Engineer: The target is an arsenate reductase from Pseudomonadota: MNILFICTHNRCRSILCEAITNDFNDPRIKAYSAGSQPAGVVHPLSLKYLAARGIATNNLRSQSWDDFADIDIAITVCDSAAGESCPLWLGNSPKVHWGLSDPSKLEGSESELEAAFNTCIDSIQARIKALLALDIESLSKTDLIAALKQIHQDVNGSAS

The starting design is a 63-residue minibinder: QTRREQVRERLKRLIRIMEERGGDEEYLHHAKIYLDNLDNGKKDNETILDWFMEFIEIAEEEQ

The two are predicted to dock like this:
């Protein structure tokens, strides 16, 4: 199953989603990431904090969503709750929204940025662990979409 | 010199420093990709150059 993670610039949150998903090495899922207006450069702290966890970064690219045609599910990760405009995916695949706070936009100390990146990575890992706990290959697309929305609600609801 | 040429020279300096001093492997790998993209790039865009400069500045601080 091919998952495309989408944000506007494809430099931080969608990059983290791709890298973390593929790090599980589950043959049922392959992740990609793209942007509607790609920066062309991955955020250096995305690279730093993925590498600190031993997660591979060598294939990560900031790239256009126009390059993707064979996607089973698109997941947008822009933070619409914080007023961020979310790109409209026009591909034929189903789409789900996993709004994530952007740790790269935090104005703070180095340790505050590190904590924000690690919180984002932990949230993504929790989501992917929950997804991989499902019998993905036996779910209908409708049931898989509902499960993905529930995972988002569960992870956001446990932020206390 | 153009802004693109200035960004390119700064990126080359960063790469040279990382190779000489044993810089971060992930930053070095990606910096070389970005230098190649600048050398083969078709279009100068101030927003794109701003993203390149952000990478350079943060990567320099992490060395």
């Amino acid at each position: 199953m091919n998952i495309l993670f989408i944000c506007t610039h494809n430099r931080c949150r969608s990059i983290l989603c791709e890298a973390i998903t593929n790090d599980f090495n589950d043959p049922r899922i392959k992740a990609y990431s793209a942007g509607s207006q790609p920066a062309g450069v991955v955020h250096p702290l995305s690279l730093k904090y993925l590498a600190a966890r031993g997660i591979a970064t060598n294939n990560l690219r900031s790239q256009s969503w126009d390059d993707f045609a064979d996607i089973d599910i698109a997941i947008t990760v822009c933070d619409s709750a914080a007023g961020e405009s979310c790109p409209l995916w026009l591909g034929n695949s189903p789409k789900v929204h996993w709004g994530l706070s952007d740790p790269s936009k935090l104005e703070g100390s180095e340790s505050e940025l590190e904590a924000a990146f690690n919180t984002c990575i932990d949230s993504i890992q929790a989501r992917i662990k929950a997804l991989l706990a499902l019998d993905i290959e036996s779910l209908s697309k409708t049931d898989l979409i509902a499960a993905l929305k529930q995972i988002h609600q569960d992870v956001n609801g446990s932020a206390s | 010199q153009t802004r693109r040429e200035q960004v390119r020279e700064r990126l080359k300096r960063l790469i040279r420093i990382m190779e000489e001093r044993g810089g971060d492997e992930e930053y070095l790998h990606h910096a070389k990709i970005y230098l190649d993209n600048l050398d083969n790039g078709k279009k100068d865009n101030e927003t794109i150059l701003d993203w390149f400069m952000e990478f350079i500045e943060i990567a320099e601080e992490e060395q």

What is the site like?

Analyst: It is mostly loop, taking in the target's His9 and Arg11, the stretch from Pro38 to His43, and Thr57, Asn58, Leu60 and Arg61. Target helices add Pro44, Leu47, Lys48 and Ala51. Every structure and every shift in binding here is computed, not measured.

Engineer: With the starting binder as the working design, what does threonine in place of its His30 do?

Analyst: Computed binding goes down. The position is in the binder's second helix, but neither design has a reliable placement on the target, so contacts offer no explanation.

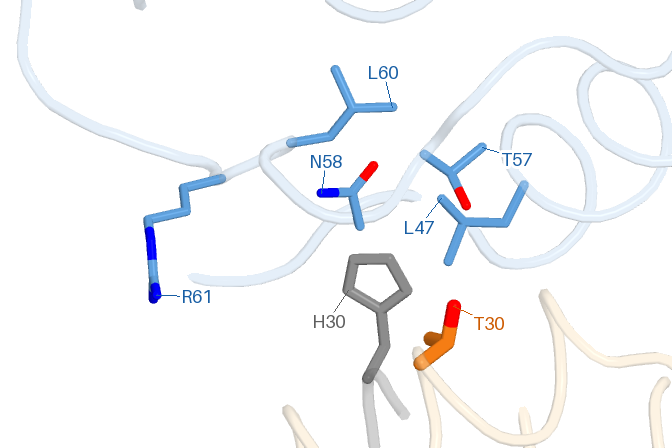
Threonine in place of His30, with the old side chain gray, the new one orange, and target residues including Leu47, Thr57 and Leu60 blue. The close-ups each come from a single predicted structure, whose polar contacts are dashed; only those that persist from model to model count as bonds in the text.

Engineer: What about arginine in place of Tyr34 in the second helix, with valine in place of Glu54 in the third?

Analyst: The pair is a predicted loss. The pose remains uncertain, and the two effects cannot be separated.

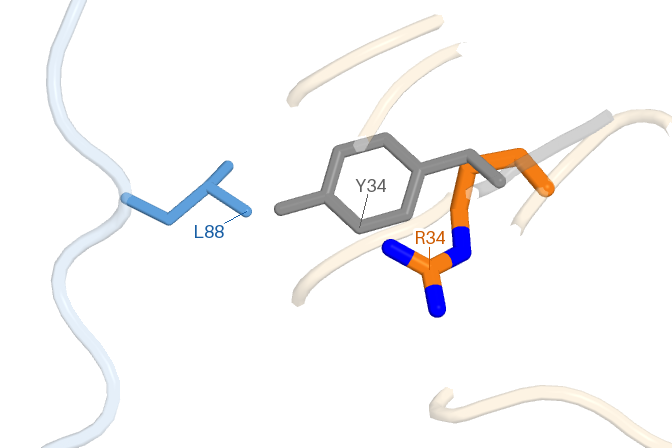
Arginine in place of Tyr34, with target Leu88 and the old binder laid onto the new pose.

Engineer: And glutamate in place of Trp51, plus valine in place of Phe55?

Analyst: The calculation disfavors them. The binder's third helix gives up two aromatic rings, but without a dependable pose I cannot trace the loss to either.

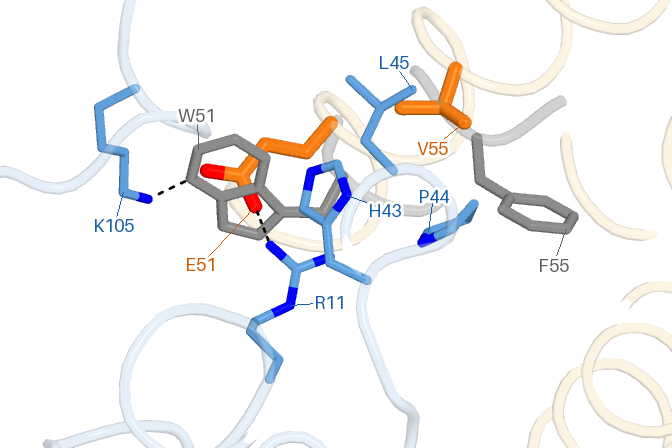
Glutamate in place of Trp51 and valine in place of Phe55, with target Arg11, His43 and Pro44, the old binder overlaid on the new pose.

Engineer: How does lysine in place of Tyr34 fare alone?

Analyst: Predicted affinity decreases. A charged side chain may suit this position poorly, though no settled pose supports that inference.

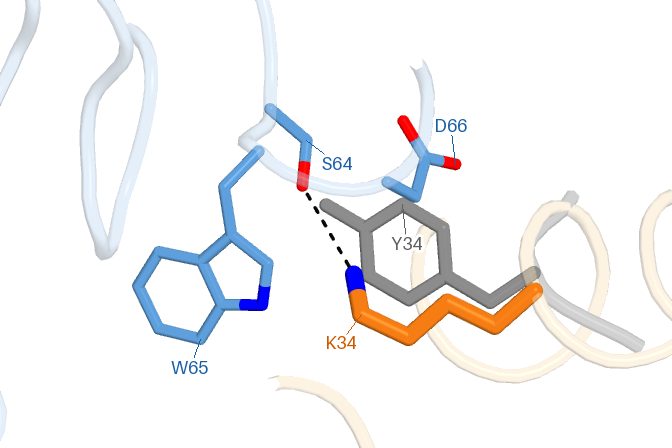
Lysine in place of Tyr34, with target Ser64, Trp65 and Asp66, the old binder superimposed on the new pose.

Engineer: Tryptophan in place of Tyr34, together with valine in place of Phe55?

Analyst: That variant is predicted to be harmful. Its placement is also unclear, and neither change can be singled out. The starting sequence remains the working design.

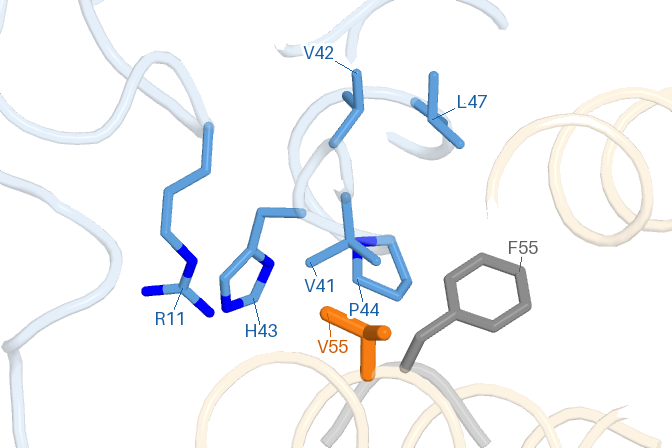
Valine in place of Phe55, with target residues including Val41, Pro44 and Leu47.

Engineer: What happens with methionine in place of Phe52?

Analyst: There is a large predicted gain, and this becomes the working design. The binder now has a well-defined pose, with Met52 in its third helix resting against target Val41. A flexible nonpolar chain may fit where a rigid ring could not, though there is no reliable earlier pose to compare.

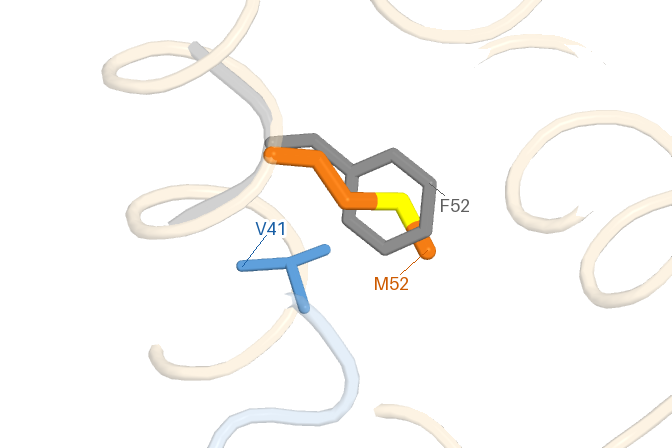
Methionine in place of Phe52, with target Val41.

Engineer: On that background, what about valine in place of Glu26?

Analyst: Computed binding goes up, so Val26 joins Met52 in the working design. In the second helix, the glutamate lies against target Ala51, whereas the valine meets target Leu47. Both partners are nonpolar, so this patch plausibly prefers a hydrocarbon side chain to a charged one.

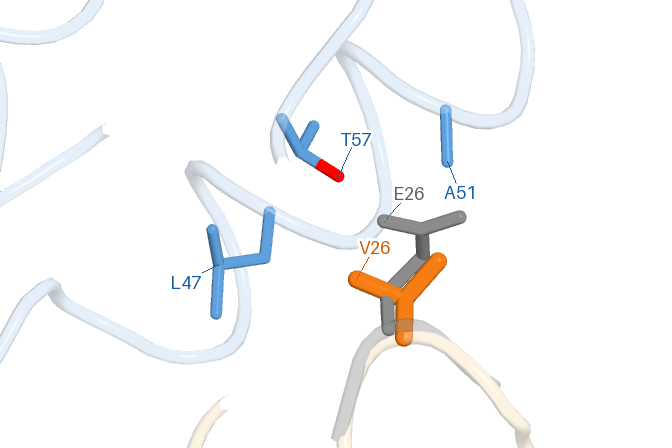
Valine in place of Glu26, with target Leu47, Ala51 and Thr57.

Engineer: And valine in place of Trp51?

Analyst: It brings a predicted loss. The tryptophan spans target His9, Arg11, Ala39 and Val41, while valine reaches only Ala39 and Val41. A broad aromatic ring can lie against flat histidine and arginine groups, and valine is probably too small to replace it.

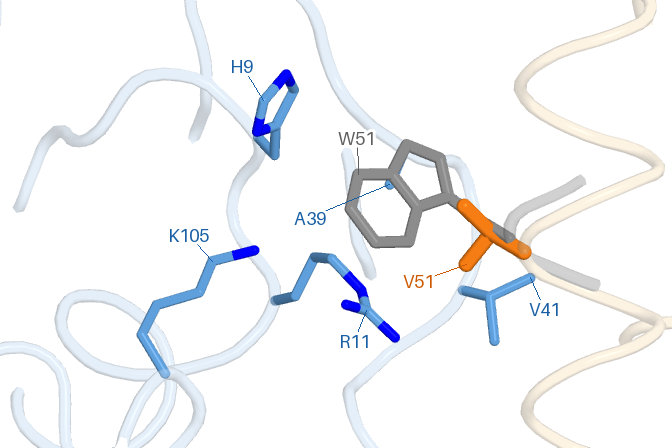
Valine in place of Trp51, with target His9, Arg11, Ala39 and Val41.

Engineer: What does valine in place of Tyr34 do?

Analyst: Predicted affinity is about unchanged, so the tyrosine stays. Valine keeps the contact with target Val41 but cannot make tyrosine's hydrogen bond to the backbone of target Val42. Binder Val26 also parts from target Leu47, and binder Trp51 from target Val41. A new hydrogen bond from binder Asn37 to the backbone of target Gly40 may compensate.

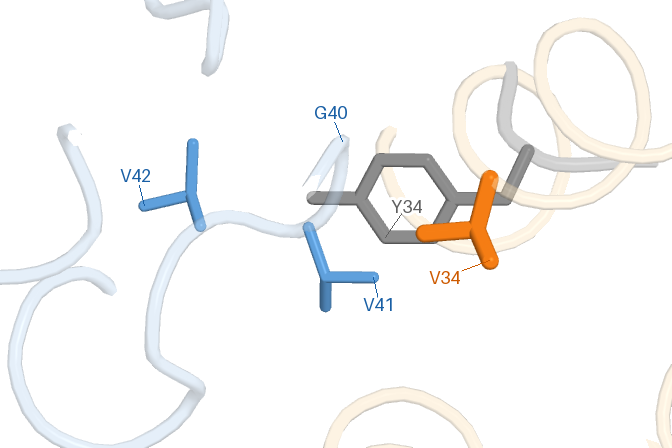
Valine in place of Tyr34, with target Gly40, Val41 and Val42.

Engineer: How about leucine in place of Trp51?

Analyst: It is disfavored by the calculation. Like valine, leucine holds target Ala39 and Val41 but misses His9 and Arg11, which suggests that being nonpolar is not enough here. Trp51 stays.

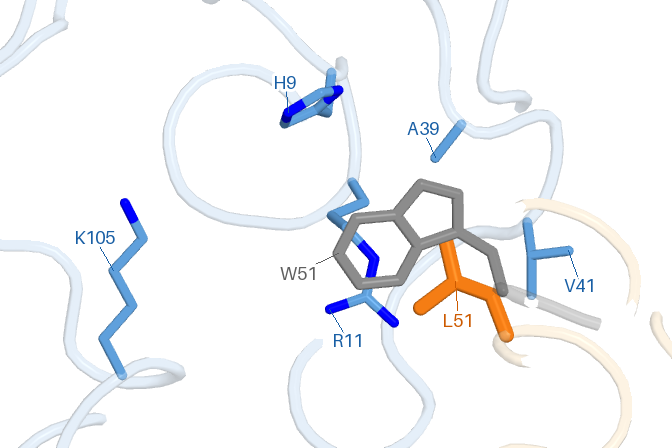
Leucine in place of Trp51, with target His9, Arg11, Ala39 and Val41.

Engineer: What comes of isoleucine in place of Tyr34, with phenylalanine in place of Lys42?

Analyst: Predicted affinity increases, and both enter the working design. Lys42, in a binder loop, has no lasting target contact, whereas phenylalanine covers target Pro38, Ala39 and Gly40, compact residues that can offer a ring a surface to lie on. Ile34 keeps target Val41 and loses the hydrogen bond to Val42.

Elsewhere, binder Asn37 bonds to the backbone of target Gly40 and binder Ile48 meets target Ala39, while binder Val26 and Trp51 lose target Leu47 and Val41 respectively. The new ring is a tempting explanation, but the credit belongs to the pair.

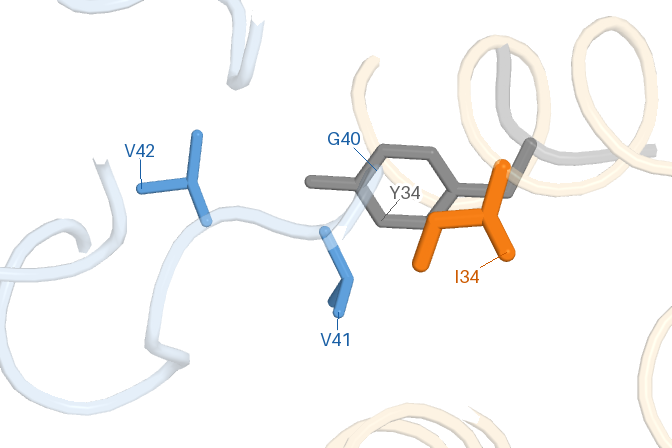
Isoleucine in place of Tyr34, with target Gly40, Val41 and Val42.

Engineer: From there, what does valine in place of Phe55 do by itself?

Analyst: Computed binding goes down. The phenylalanine bridges target Val41 and Pro44, while valine touches only Pro44, presumably for lack of reach. Binder Glu62 also stops packing against target Lys48, although binder Val26 regains target Leu47.

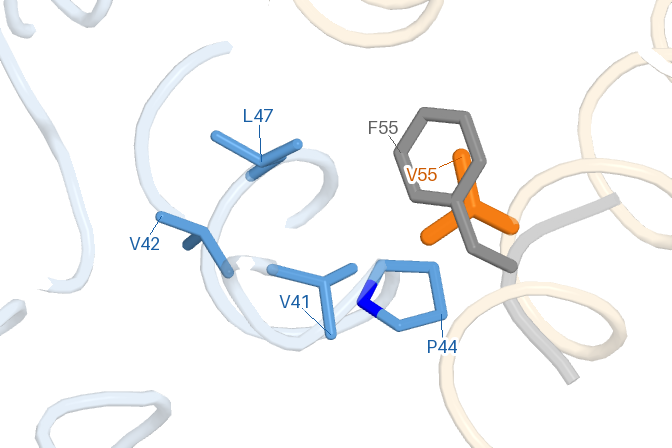
Valine in place of Phe55, with target Val41, Val42, Pro44 and Leu47.

Engineer: And glutamine in place of Ile34?

Analyst: That is a large predicted loss. Both side chains touch target Val41, and binder Val26 recovers target Leu47, so the contacts alone do not explain it. One inference is that a polar amide pays to shed water beside Val41 and gets no hydrogen bond in return.

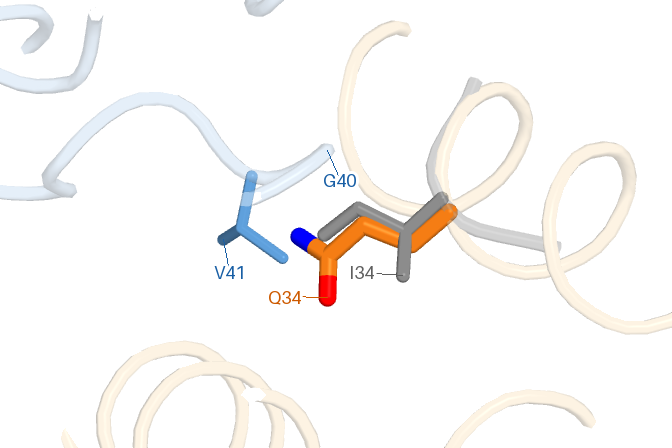
Glutamine in place of Ile34, with target Gly40 and Val41.

Engineer: What about leucine in place of Trp51, combined with lysine in place of Glu54?

Analyst: Together they are predicted to be harmful. Of the tryptophan's target partners, His9, Arg11 and Ala39, leucine keeps only Arg11. The glutamate's salt bridge to Arg11 disappears, and lysine finds no stable partner, though binder Val26 again meets target Leu47. Leucine alone is disfavored in the earlier variant, so the lysine need not be to blame.

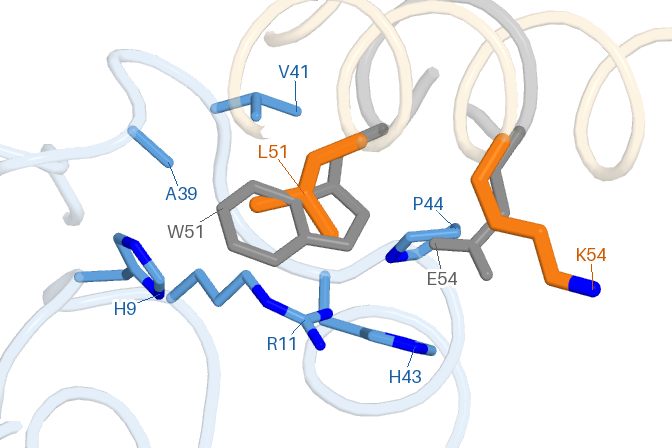
Leucine in place of Trp51 and lysine in place of Glu54, with target His9, Arg11 and Ala39.

Engineer: Leucine in place of Ile58?

Analyst: Computed binding holds about level, and the working design keeps isoleucine. Either residue sits on target Pro44 from the third helix. Leucine also reaches target Leu45, while binder Glu62 loses its packing against target Lys48.

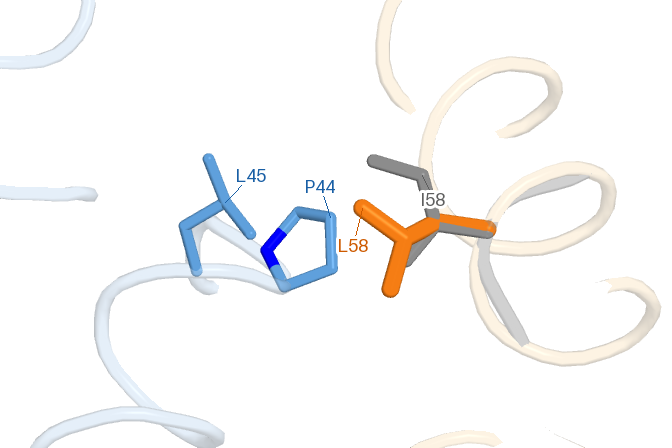
Leucine in place of Ile58, with target Pro44 and Leu45.

Engineer: How does leucine in place of Ile48 compare?

Analyst: Here predicted affinity decreases. The isoleucine, also in the third helix, fits against target Ala39, but leucine only grazes Ala39 and Gly40. The two side chains are the same size, so where they branch probably matters.

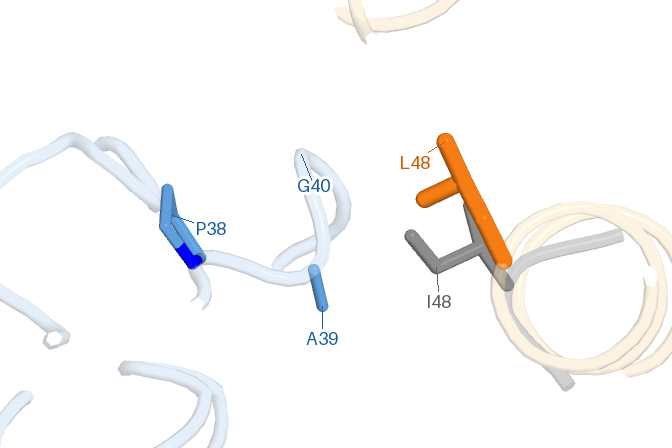
Leucine in place of Ile48, with target Pro38, Ala39 and Gly40.

Engineer: What about aspartate in place of Ile33, with serine in place of Glu54?

Analyst: The calculation disfavors that variant. Ile33, in the second helix, leans on target Arg61, while aspartate merely brushes Leu60 and Arg61 and forms no salt bridge despite its charge. Serine gives up the bridge to target Arg11, and binder Val26 regains target Leu47. Lost packing along Arg61 may matter, but the two changes are not separated.

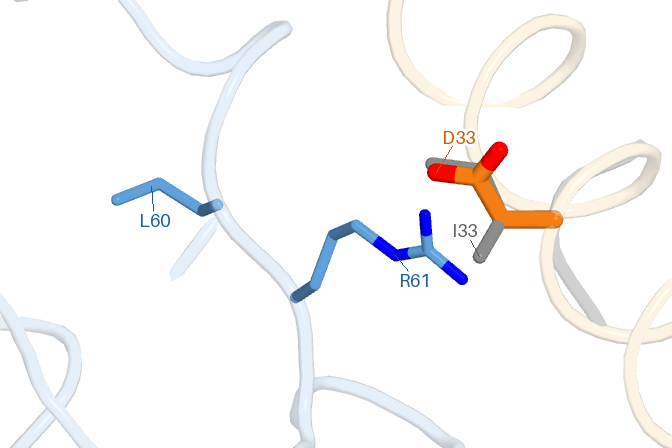
Aspartate in place of Ile33, with target Leu60 and Arg61.

Engineer: And phenylalanine in place of Glu54, alone?

Analyst: It is predicted to be harmless, with no clear gain, and is not carried forward. The salt bridge to target Arg11 gives way to a ring against target Pro44. Either the bridge contributes little or the new packing makes up for it.

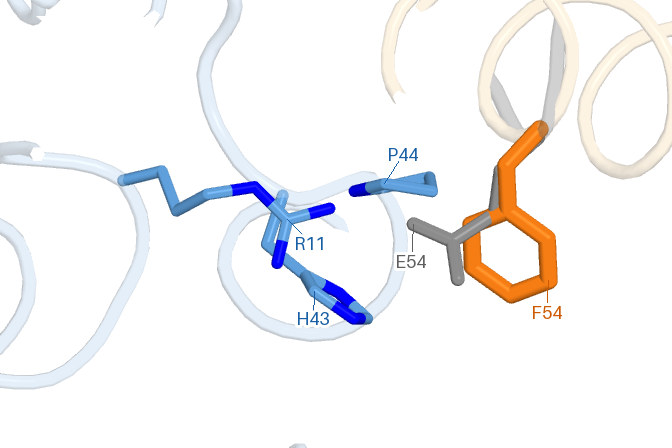
Phenylalanine in place of Glu54, with target Arg11, His43 and Pro44.

Engineer: What does serine in place of Ile58 do?

Analyst: Predicted affinity stays about the same, and the isoleucine remains. Even this small polar residue touches target Pro44, although binder Glu62 no longer packs against target Lys48. The position appears tolerant.

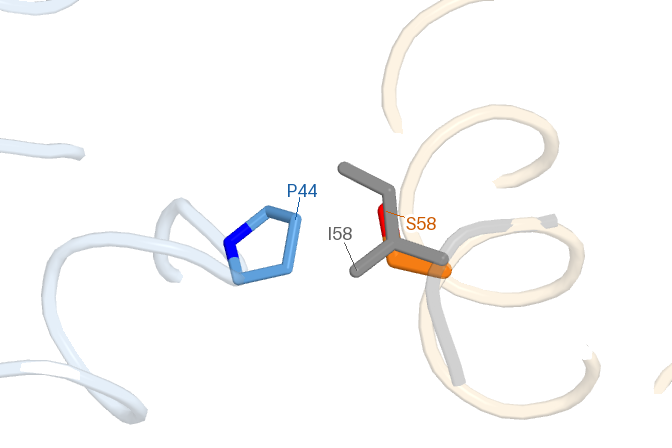
Serine in place of Ile58, with target Pro44.

Engineer: Which design comes out best overall?

Analyst: The one with valine in place of Glu26, isoleucine in place of Tyr34, phenylalanine in place of Lys42 and methionine in place of Phe52. It has a confidently modelled interface and a large predicted gain over the start.

Its sequence is: QTRREQVRERLKRLIRIMEERGGDEVYLHHAKIILDNLDNGFKDNETILDWMMEFIEIAEEEQ

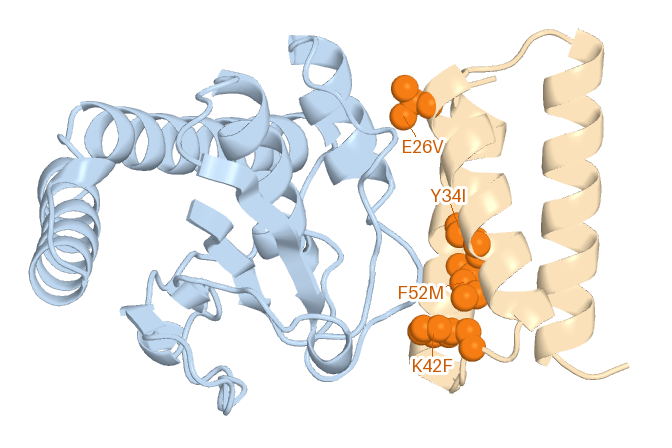
The whole final complex, with the target pale blue, the binder pale orange, and side chains that differ from the start as orange spheres.

Engineer: So what does this target want from a binder?

Analyst: The predictions favor well-fitted nonpolar cover for the target stretch from Pro38 to Pro44. Around target Val41, that means the binder's flexible Met52, aromatic Phe55 and a largely nonpolar residue at 34. Around target Ala39, it means binder Ile48 and Phe42, the latter favored jointly with Ile34. The broad ring of binder Trp51 extends that cover to target His9 and Arg11.

The modelled interface also has hydrogen bonds from binder Tyr27, His29, His30 and Asn37 to the target backbone at Pro44, Asn58, Thr57 and Gly40 respectively. Binder Ile33 lies on target Arg61, and binder Glu54 and Glu62 form salt bridges with target Arg11 and Lys48. Valine is favored over glutamate at binder position 26, though its contact comes and goes. There is room to vary binder position 58, and 54 accepts phenylalanine.

In the binder, the predictions argue against shrinking Trp51 or Phe55, putting glutamine or lysine at 34, returning to phenylalanine at 52, or using leucine at 48 or threonine at 30.